Target, a PH domain-containing protein from Persephonella (possibly a single domain of it): MFVQIDEGVYINSDMVTAVELSVVSSEPYGEIFRWAFYTNAGEKSVFFSKDFDSREEAENWFENIRFMINKG

Starting binder, a nanobody (VHH): QVQLVESGGGVVQPGRSLRLSCAASGFTFSDNRMGWYRQAPGKQRELVASIRASGSKTNYADSVKGRFTISRDNSKNTMYLQMNSLKPEDTAVYYCAKIRLVGYTLRRYWGQGTQVTVSS

Backbone model:
């Protein structure tokens, strides 16, 4: 099923092969957190979630996404 | 579409205060990092202050620390900049910005700006 992970960004949950937390340092904002979803589909193999200001926020968001994926 | 509308600019004497507002629409305001930028004639646009989506952390340019306060009201989709003890060097067009990471690049989405003039 397609799951929205950012404004205008949808992934097919059946095609996701790996997920990892991506952390990017960005002055002056500090660390920015987001999830990278790896897929086997086509030439674009990674899709990023919306970004988060902390690891805790990113992890809480992922728990909600995981619950939605498990329902379908 | 992302829409950001600044207000509250004007002409004031040094030492006075102004409060800028930024009304946001077309996106989930509470999910997005926001900032105030300013641009004086002939200069590059510079960050004045930024605020996390929840409002839990703020950053300020050294030149405005202790004088300016950024805040947000997520229930009203509005960000504010309280500018106290204004100086002539604060004269600029002030821009509201939505700030997000796209790929590995920070992207800013701008309002039209509001002029602040501090004249002796």
């Amino acid at each position: 099923m397609f799951v929205q992970i950012d404004e205008g960004v949808y992934i097919n949950s059946d095609m996701v092969t790996a997920v990892e937390l991506s952390v990017v340092s960005s002055e002056p904002y500090g660390e920015i957190f987001r999830w990278a979803f790896y897929t086997n589909a086509g030439e674009k193999s990674v899709f990023f979630s919306k970004d988060f200001d902390s690891r805790e926020e990113a992890e809480n968001w992922f728990e909600n996404i995981r619950f939605m994926i498990n329902k379908g | 579409q992302v829409q950001l509308v600044e207000s509250g600019g004007g002409v004031v004497q040094p030492g006075r205060s102004l409060r800028l507002s930024c009304a946001a629409s077309g996106f989930t305001f509470s999910d997005n990092r926001m900032g105030w930028y300013r641009q004086a004639p002939g200069k590059q646009r510079e960050l004045v202050a930024s605020i996390r989506a929840s409002g839990s952390k703020t950053n300020y340019a050294d030149s405005v620390k202790g004088r300016f306060t950024i805040s947000r009201d997520n229930s009203k989709n509005t960000m504010y900049l309280q500018m106290n003890s204004l100086k002539p060097e604060d004269t600029a067009v002030y821009y509201c910005a939505k700030i997000r990471l796209v790929g590995y690049t920070l992207r800013r989405y701008w309002g039209q700006g509001t002029q602040v003039t501090v004249s002796s």

The site lay mostly on the target's strands and loops. It combined acidic residues (Asp6, Glu7, Asp51, Asp53), basic ones (Arg34, Lys50) and nonpolar or aromatic surface (Val24, Pro28, Tyr29, Ile32, Phe48). The starting binder engaged it with all three complementarity-determining loops, CDR1 to CDR3, and with framework residues Tyr37 and Leu47.

All structures and binding outcomes described here were predicted by computation, and none came from an assay. Residues are numbered sequentially along each chain, not by an antibody scheme. Each round altered the running best and was compared with it.

## Round 1: S54D

Binder Ser54, in CDR2, only grazed Glu57 on a target helix. With S54D the design was superior by the score and became the running best.

The new aspartate sat near target Glu57, a pairing of like charges that would normally be unfavorable. Elsewhere, binder Leu101 gained packing against target Asp51, while binder Leu47 lost its contact with target Tyr29 and binder Arg52 its hydrogen bond to the target Asp53 backbone. These changes did not clearly explain the gain.

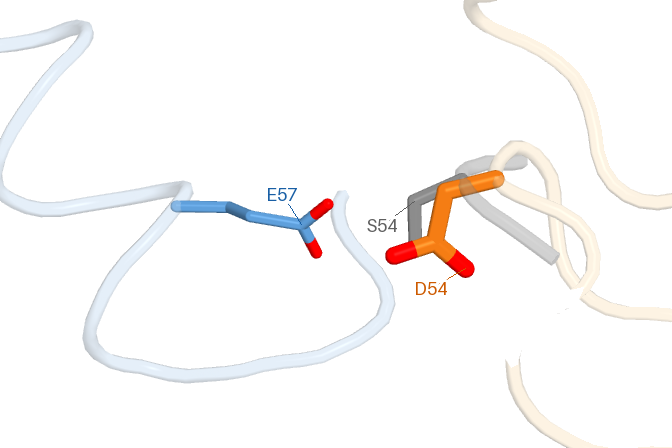
S54D beside target Glu57, with the old side chain in gray, the new one in orange and the target in blue. In every panel, a dashed line is a polar contact in that particular model; some don't hold up in repeat predictions, and the text doesn't count them.

## Round 2: R52Y and G103R

R52Y replaced a CDR2 arginine that rested against target Asp53, and G103R a CDR3 glycine whose backbone hydrogen-bonded to target Arg34. The pair proved superior by the score, and both replacements were carried forward.

Tyr52 still lay against target Asp53. Arg103 kept the backbone bond, added a hydrogen bond to the target Val46 backbone and packed against target Phe48, although it approached the like-charged target Lys44. Binder Arg33 also rearranged, trading its packing with target Tyr29 and Ile32 and its salt bridge to Asp51 for hydrogen bonds to the Tyr29 and Glu31 backbones. The added bonds may have helped, but neither replacement could be credited alone.

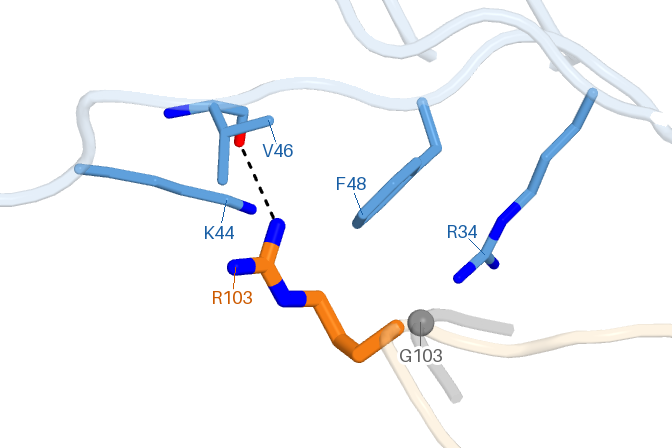
G103R with target Arg34, Lys44, Val46 and Phe48.

## Round 3: F27H and T28G

F27H and T28G altered neighbors in CDR1. Phe27 had scarcely reached target Glu7, whereas Thr28 hydrogen-bonded to it through both backbone and side chain. By the score the variant was inferior, and it was set aside.

His27 packed against target Glu7 and formed a hydrogen bond with it, but Gly28 held no lasting contact, and binder Asp31 stopped packing against target Lys50. A flexible glycine may have loosened the loop by more than the histidine could offset.

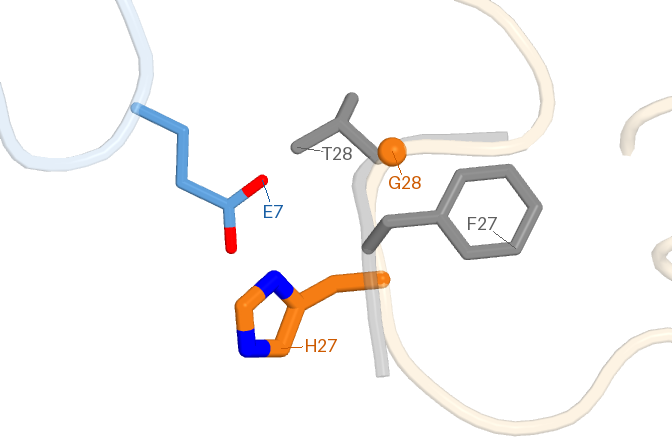
F27H and T28G beside target Glu7.

## Round 4: F27L and Y52H

F27L changed the phenylalanine at the fringe of target Glu7, and Y52H the tyrosine lying against target Asp53. The result was far inferior by the score, leaving the running best unchanged.

No reliable binding pose emerged, so new contacts could not be assigned. Both replacements reduced the size of an aromatic side chain, which might have disturbed packing within the loops or at the interface, but their effects could not be separated.

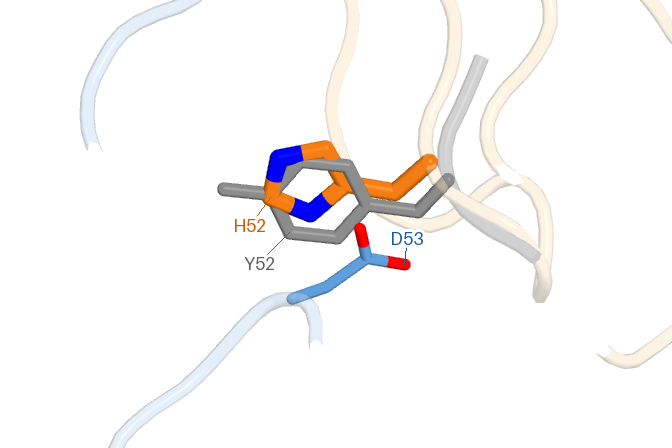
Y52H beside target Asp53.

## Round 5: R100N

In CDR3, R100N removed an arginine that formed a salt bridge with target Asp6. The score placed this variant as far inferior, and it was dropped.

The binder could not be positioned with confidence. Asparagine is neutral and much shorter than arginine, so it probably lacked both the charge and the reach to pair with this acidic part of the target.

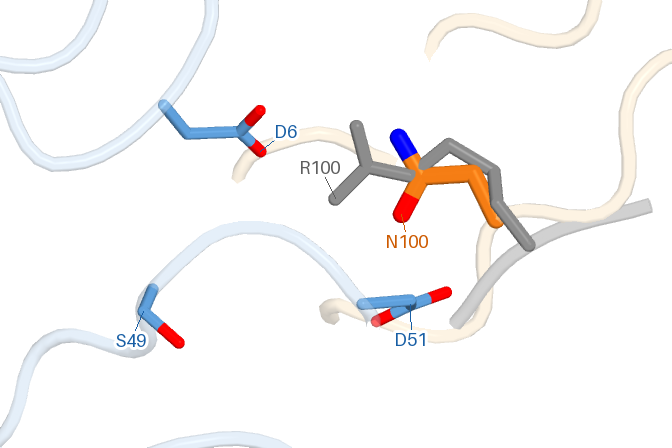
R100N with target Asp6, Ser49 and Asp51.

## Round 6: Y52L

Y52L exchanged the CDR2 ring that lay against target Asp53 for a branched aliphatic side chain. It was inferior by the score, and Tyr52 stayed.

Leu52 still touched target Asp53, and binder Arg33 regained its earlier contacts with target Tyr29, Ile32 and Asp51. However, binder Thr28 lost its hydrogen bonds to target Glu7, and binder Asp31 its packing against target Lys50. The tyrosine may therefore have helped seat the binder in a way that suited CDR1.

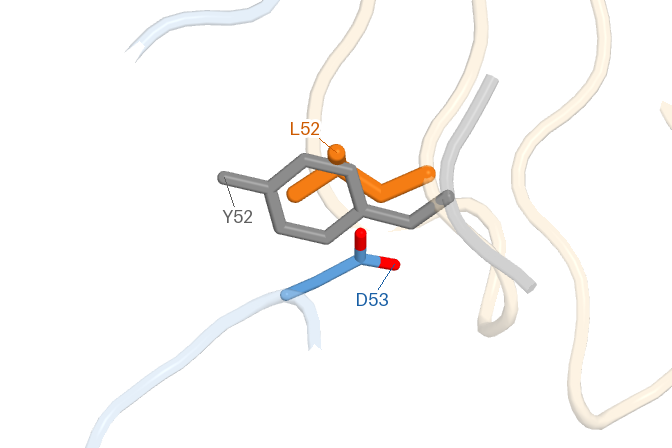
Y52L beside target Asp53.

## Round 7: R103Y and Y104I

R103Y and Y104I changed adjacent CDR3 residues that both leaned on target Phe48. Arg103 also hydrogen-bonded to target Arg34 and Val46 and lay near Lys44. Together the replacements were far inferior by the score, and neither was kept.

The modelled complex was too uncertain to interpret. Losing the aromatic contact between binder Tyr104 and target Phe48 was one plausible cause, though a poorly fitting tyrosine at position 103 could not be excluded.

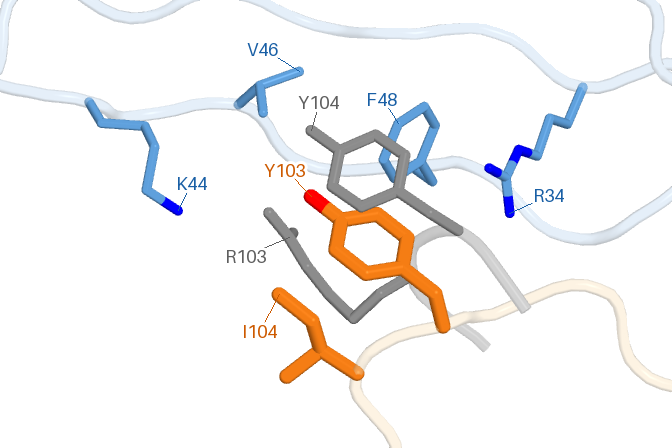
R103Y and Y104I with target Arg34, Lys44, Val46 and Phe48.

## Round 8: T28I and R103G

T28I replaced the threonine bonded to target Glu7, while R103G removed the side chain that reached toward target Lys44, Val46 and Phe48. The score was about level, and the running best remained as it was.

Ile28 kept the backbone bond to target Glu7 and packed against it, and Gly103 kept the backbone bond to target Arg34. Binder Arg108 lost its packing with target Tyr29. Unless opposing effects cancelled, the backbone bonds at positions 28 and 103 seemed to matter more than the side chains.

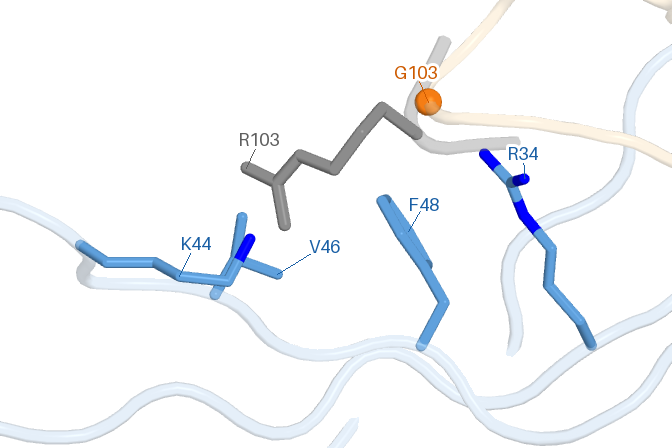
R103G with target Arg34, Lys44, Val46 and Phe48.

## Round 9: L101H

Binder Leu101, in CDR3, nestled among target Val24, Ile32 and Arg34, with a backbone hydrogen bond to target Asp51. Its replacement, L101H, gave a design far inferior by the score, so the leucine was retained.

The prediction yielded no dependable pose. A flat, polar imidazole was probably a poor match for a surface built from aliphatic side chains and bordered by an arginine.

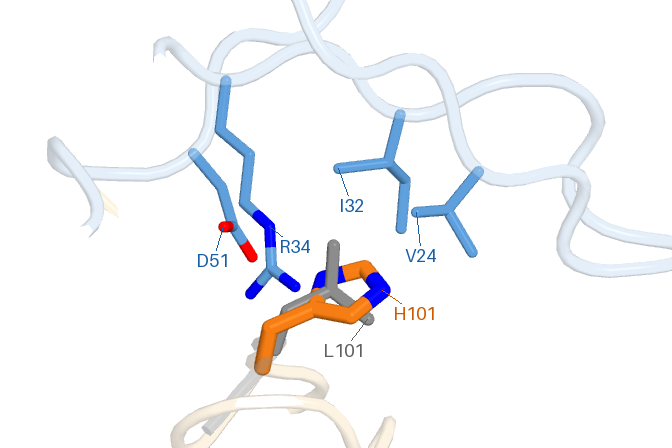
L101H with target Val24, Ile32, Arg34 and Asp51.

## Round 10: R108N

R108N shortened a CDR3 residue that both lay against target Tyr29 and hydrogen-bonded to it. Far inferior by the score, the variant was not carried forward.

Its placement on the target was unresolved. Arginine can lie along an aromatic ring while donating a hydrogen bond, and asparagine was likely too short to do both from this position.

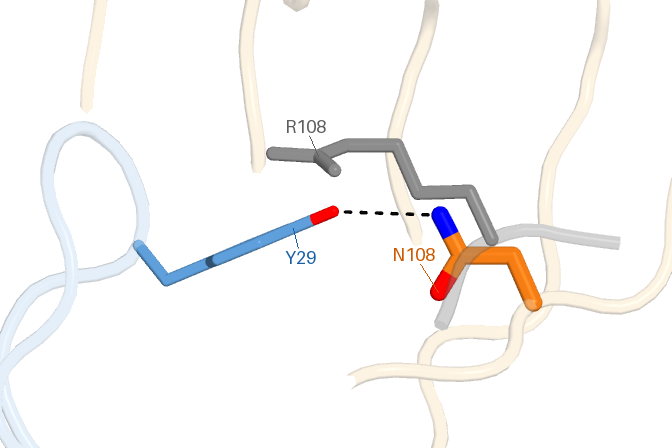
R108N beside target Tyr29.

## Round 11: R33M

R33M replaced the CDR1 arginine that hydrogen-bonded to the backbones of target Tyr29 and Glu31 and formed a salt bridge with Asp53. The design was far inferior by the score and was discarded.

No trustworthy pose was obtained. Methionine preserves much of arginine's length but has neither its charge nor its side-chain hydrogen-bond donors, which suggested that the position depended on the guanidinium group.

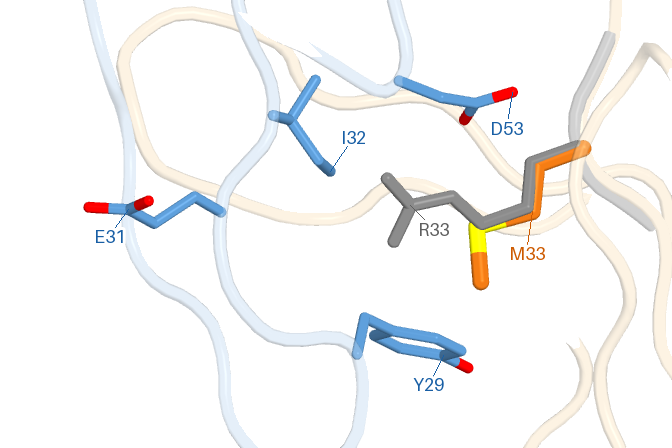
R33M, laid onto the earlier design's pose, with target Tyr29, Glu31, Ile32 and Asp53.

## Round 12: D54S

D54S returned the starting serine to the CDR2 position where aspartate sat near the like-charged target Glu57. This variant was far superior by the score and became the running best.

Ser54 hydrogen-bonded to target Asp53 through both backbone and side chain, and the charge conflict was gone. Both changes plausibly contributed. Serine had lacked those bonds in the starting design and had ranked below aspartate in round 1. Its value thus appeared to depend on the R52Y and G103R replacements made in between.

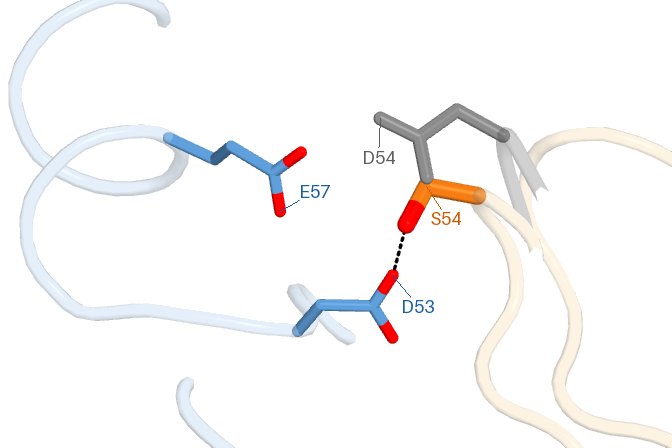
D54S with target Asp53 and Glu57.

## Round 13: T28S and R103G

T28S trimmed the threonine that hydrogen-bonded to target Glu7. R103G removed an arginine that now packed against target Lys44, besides bonding to target Arg34 and Val46. By the score the pair was comparable to the running best and did not displace it.

Ser28 packed against target Glu7 and kept the backbone bond to it, while Gly103 kept its bond to target Arg34. Binder Arg100 gained a salt bridge to target Asp51. As in round 8, preserved backbone bonds may have accounted for the tolerance.

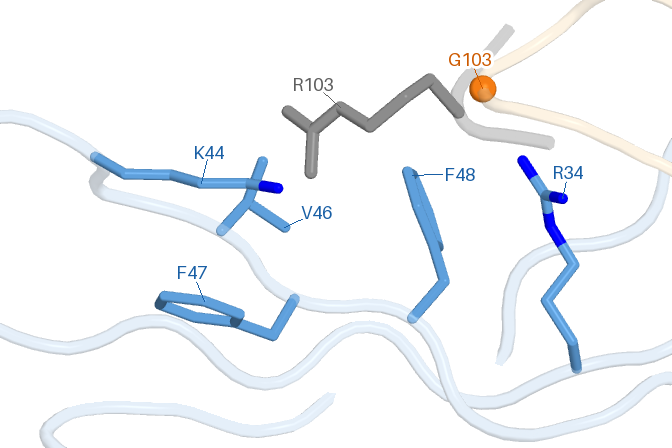
R103G with target Arg34, Lys44, Val46, Phe47 and Phe48.

## Round 14: R103D

R103D reversed the charge of the binder residue that lay against target Lys44 and hydrogen-bonded to target Arg34 and Val46. The score was essentially unchanged, and Arg103 remained.

Asp103 kept the backbone bond to target Arg34 and formed a salt bridge with Lys44, but lost the Lys44 packing and the bond to Val46. The gain and losses may have balanced, or charge may simply have counted for little at this position.

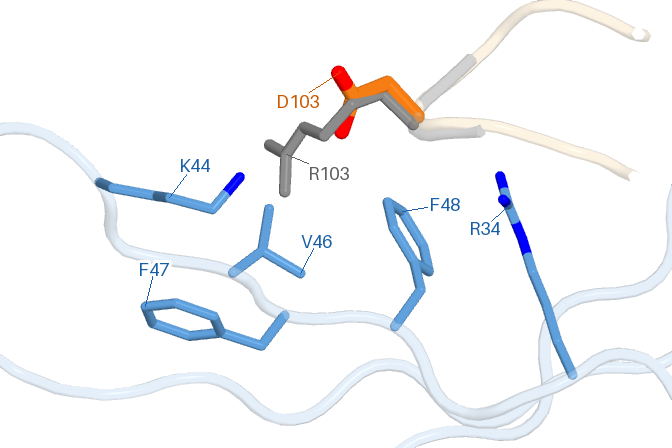
R103D with target Arg34, Lys44, Val46, Phe47 and Phe48.

## Round 15: R33P and Y104G

R33P removed the arginine that linked target Tyr29, Glu31 and Asp53, and Y104G the ring resting on target Phe48. The combination ranked as far inferior by the score and was not adopted.

The binder had no well-defined position on the target. Beyond removing side-chain contacts, proline restricts the backbone and glycine frees it, so either loop could have changed shape. The share due to each replacement was unknown.

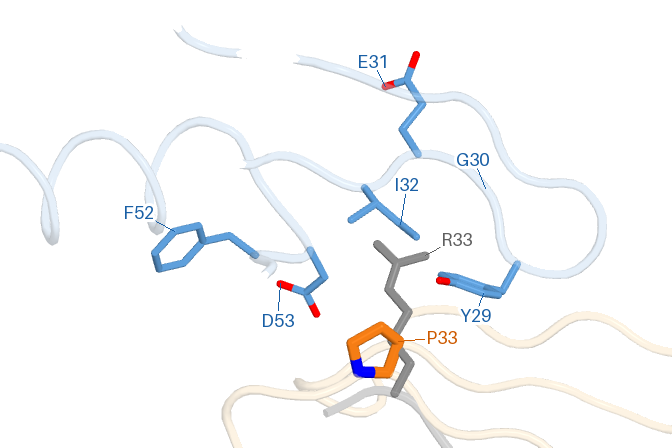
R33P with target Tyr29, Gly30, Glu31, Ile32, Phe52 and Asp53.

## Round 16: D31Q

Binder Asp31, in CDR1, packed against target Lys50 and formed a salt bridge with it. D31Q was inferior by the score, and the aspartate was kept.

Gln31 maintained the packing, but its neutral amide could not form the salt bridge. Binder Arg108 also lost its packing with target Tyr29. The negative charge opposite target Lys50 therefore seemed to add something that contact alone did not.

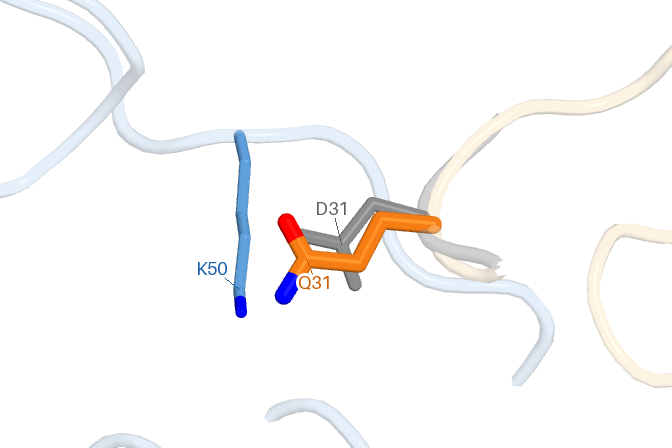
D31Q beside target Lys50.

## Round 17: R33Q

R33Q put a neutral amide in place of the arginine bonded to target Asp53 and to the Tyr29 and Glu31 backbones. By the score it was far inferior, and the running best stood.

Gln33 merely rested against target Tyr29, with neither the hydrogen bonds nor the salt bridge. Taken with R33M, this suggested that length or polarity alone was insufficient, and that the site called for arginine's combination of reach, charge and donors.

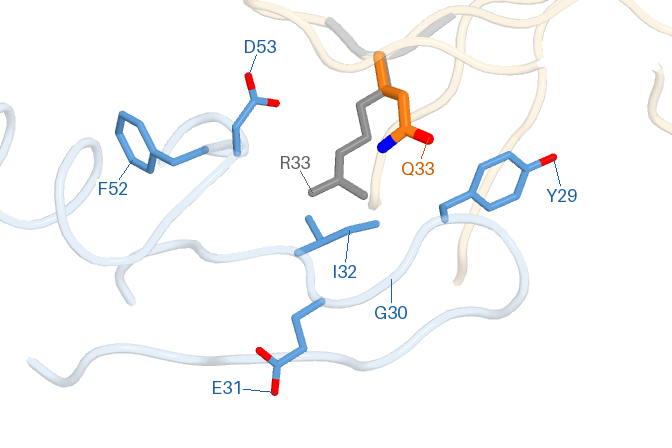
R33Q with target Tyr29, Gly30, Glu31, Ile32, Phe52 and Asp53.

## Round 18: R100K

R100K substituted lysine for the CDR3 arginine paired with target Asp6. The two designs were about equal by the score, so Arg100 stayed.

Lys100 preserved the salt bridge. Set against the large loss with asparagine, this implied that a long, positively charged side chain was the requirement, and that either basic residue could meet it.

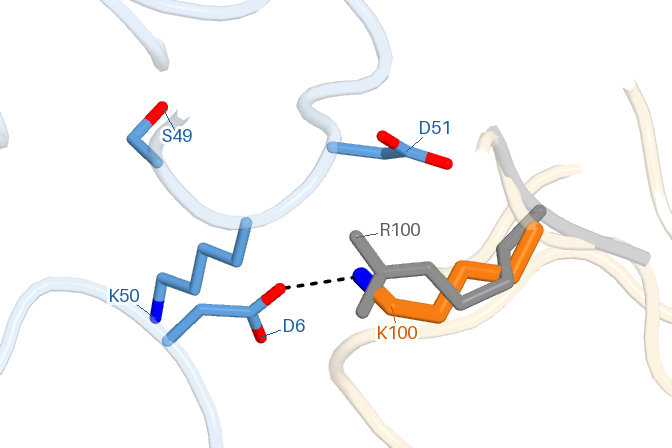
R100K with target Asp6, Ser49, Lys50 and Asp51.

## The best design

The overall best was the design from round 12: QVQLVESGGGVVQPGRSLRLSCAASGFTFSDNRMGWYRQAPGKQRELVASIYASGSKTNYADSVKGRFTISRDNSKNTMYLQMNSLKPEDTAVYYCAKIRLVRYTLRRYWGQGTQVTVSS

It differed from the start by R52Y and G103R, position 54 having returned to serine. It was far superior to the start by the score, and its interface was predicted with moderate confidence.

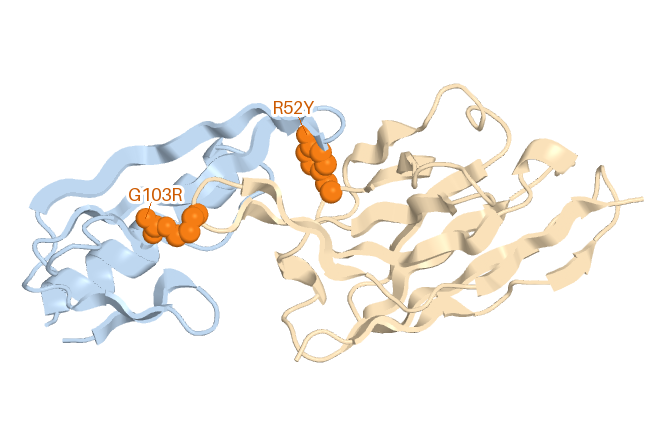
The whole final complex, with the target in pale blue, the binder in pale orange and the side chains that differ from the start as orange spheres.

## What the target wants from a binder

The predictions favored a binder anchored by Arg33, a long basic residue at position 100, Leu101 and Arg108. Arg33 addressed target Asp53 and the backbones of Tyr29 and Glu31, while arginine or lysine at 100 paired with target Asp6. Leu101 supplied aliphatic packing against target Val24 and Ile32, and Arg108 engaged target Tyr29. The neutral replacements tried at the three basic positions, and histidine at 101, all sharply reduced predicted binding.

Around these anchors, the predictions preferred an acidic residue at binder position 31, opposite target Lys50, and tyrosine over leucine at 52. With Tyr52 and Arg103 present, they favored serine at 54, bonding to target Asp53, over an aspartate near target Glu57. An aromatic residue at 104, against target Phe48, appeared worth keeping, although it was never changed alone.

Binder positions 28 and 103 were more permissive where their backbone bonds to target Glu7 and Arg34 survived. Variants with glycine at 28 or 104, proline at 33, tyrosine at 103, or leucine at 27 with histidine at 52 were disfavored, though each was seen only in a paired replacement.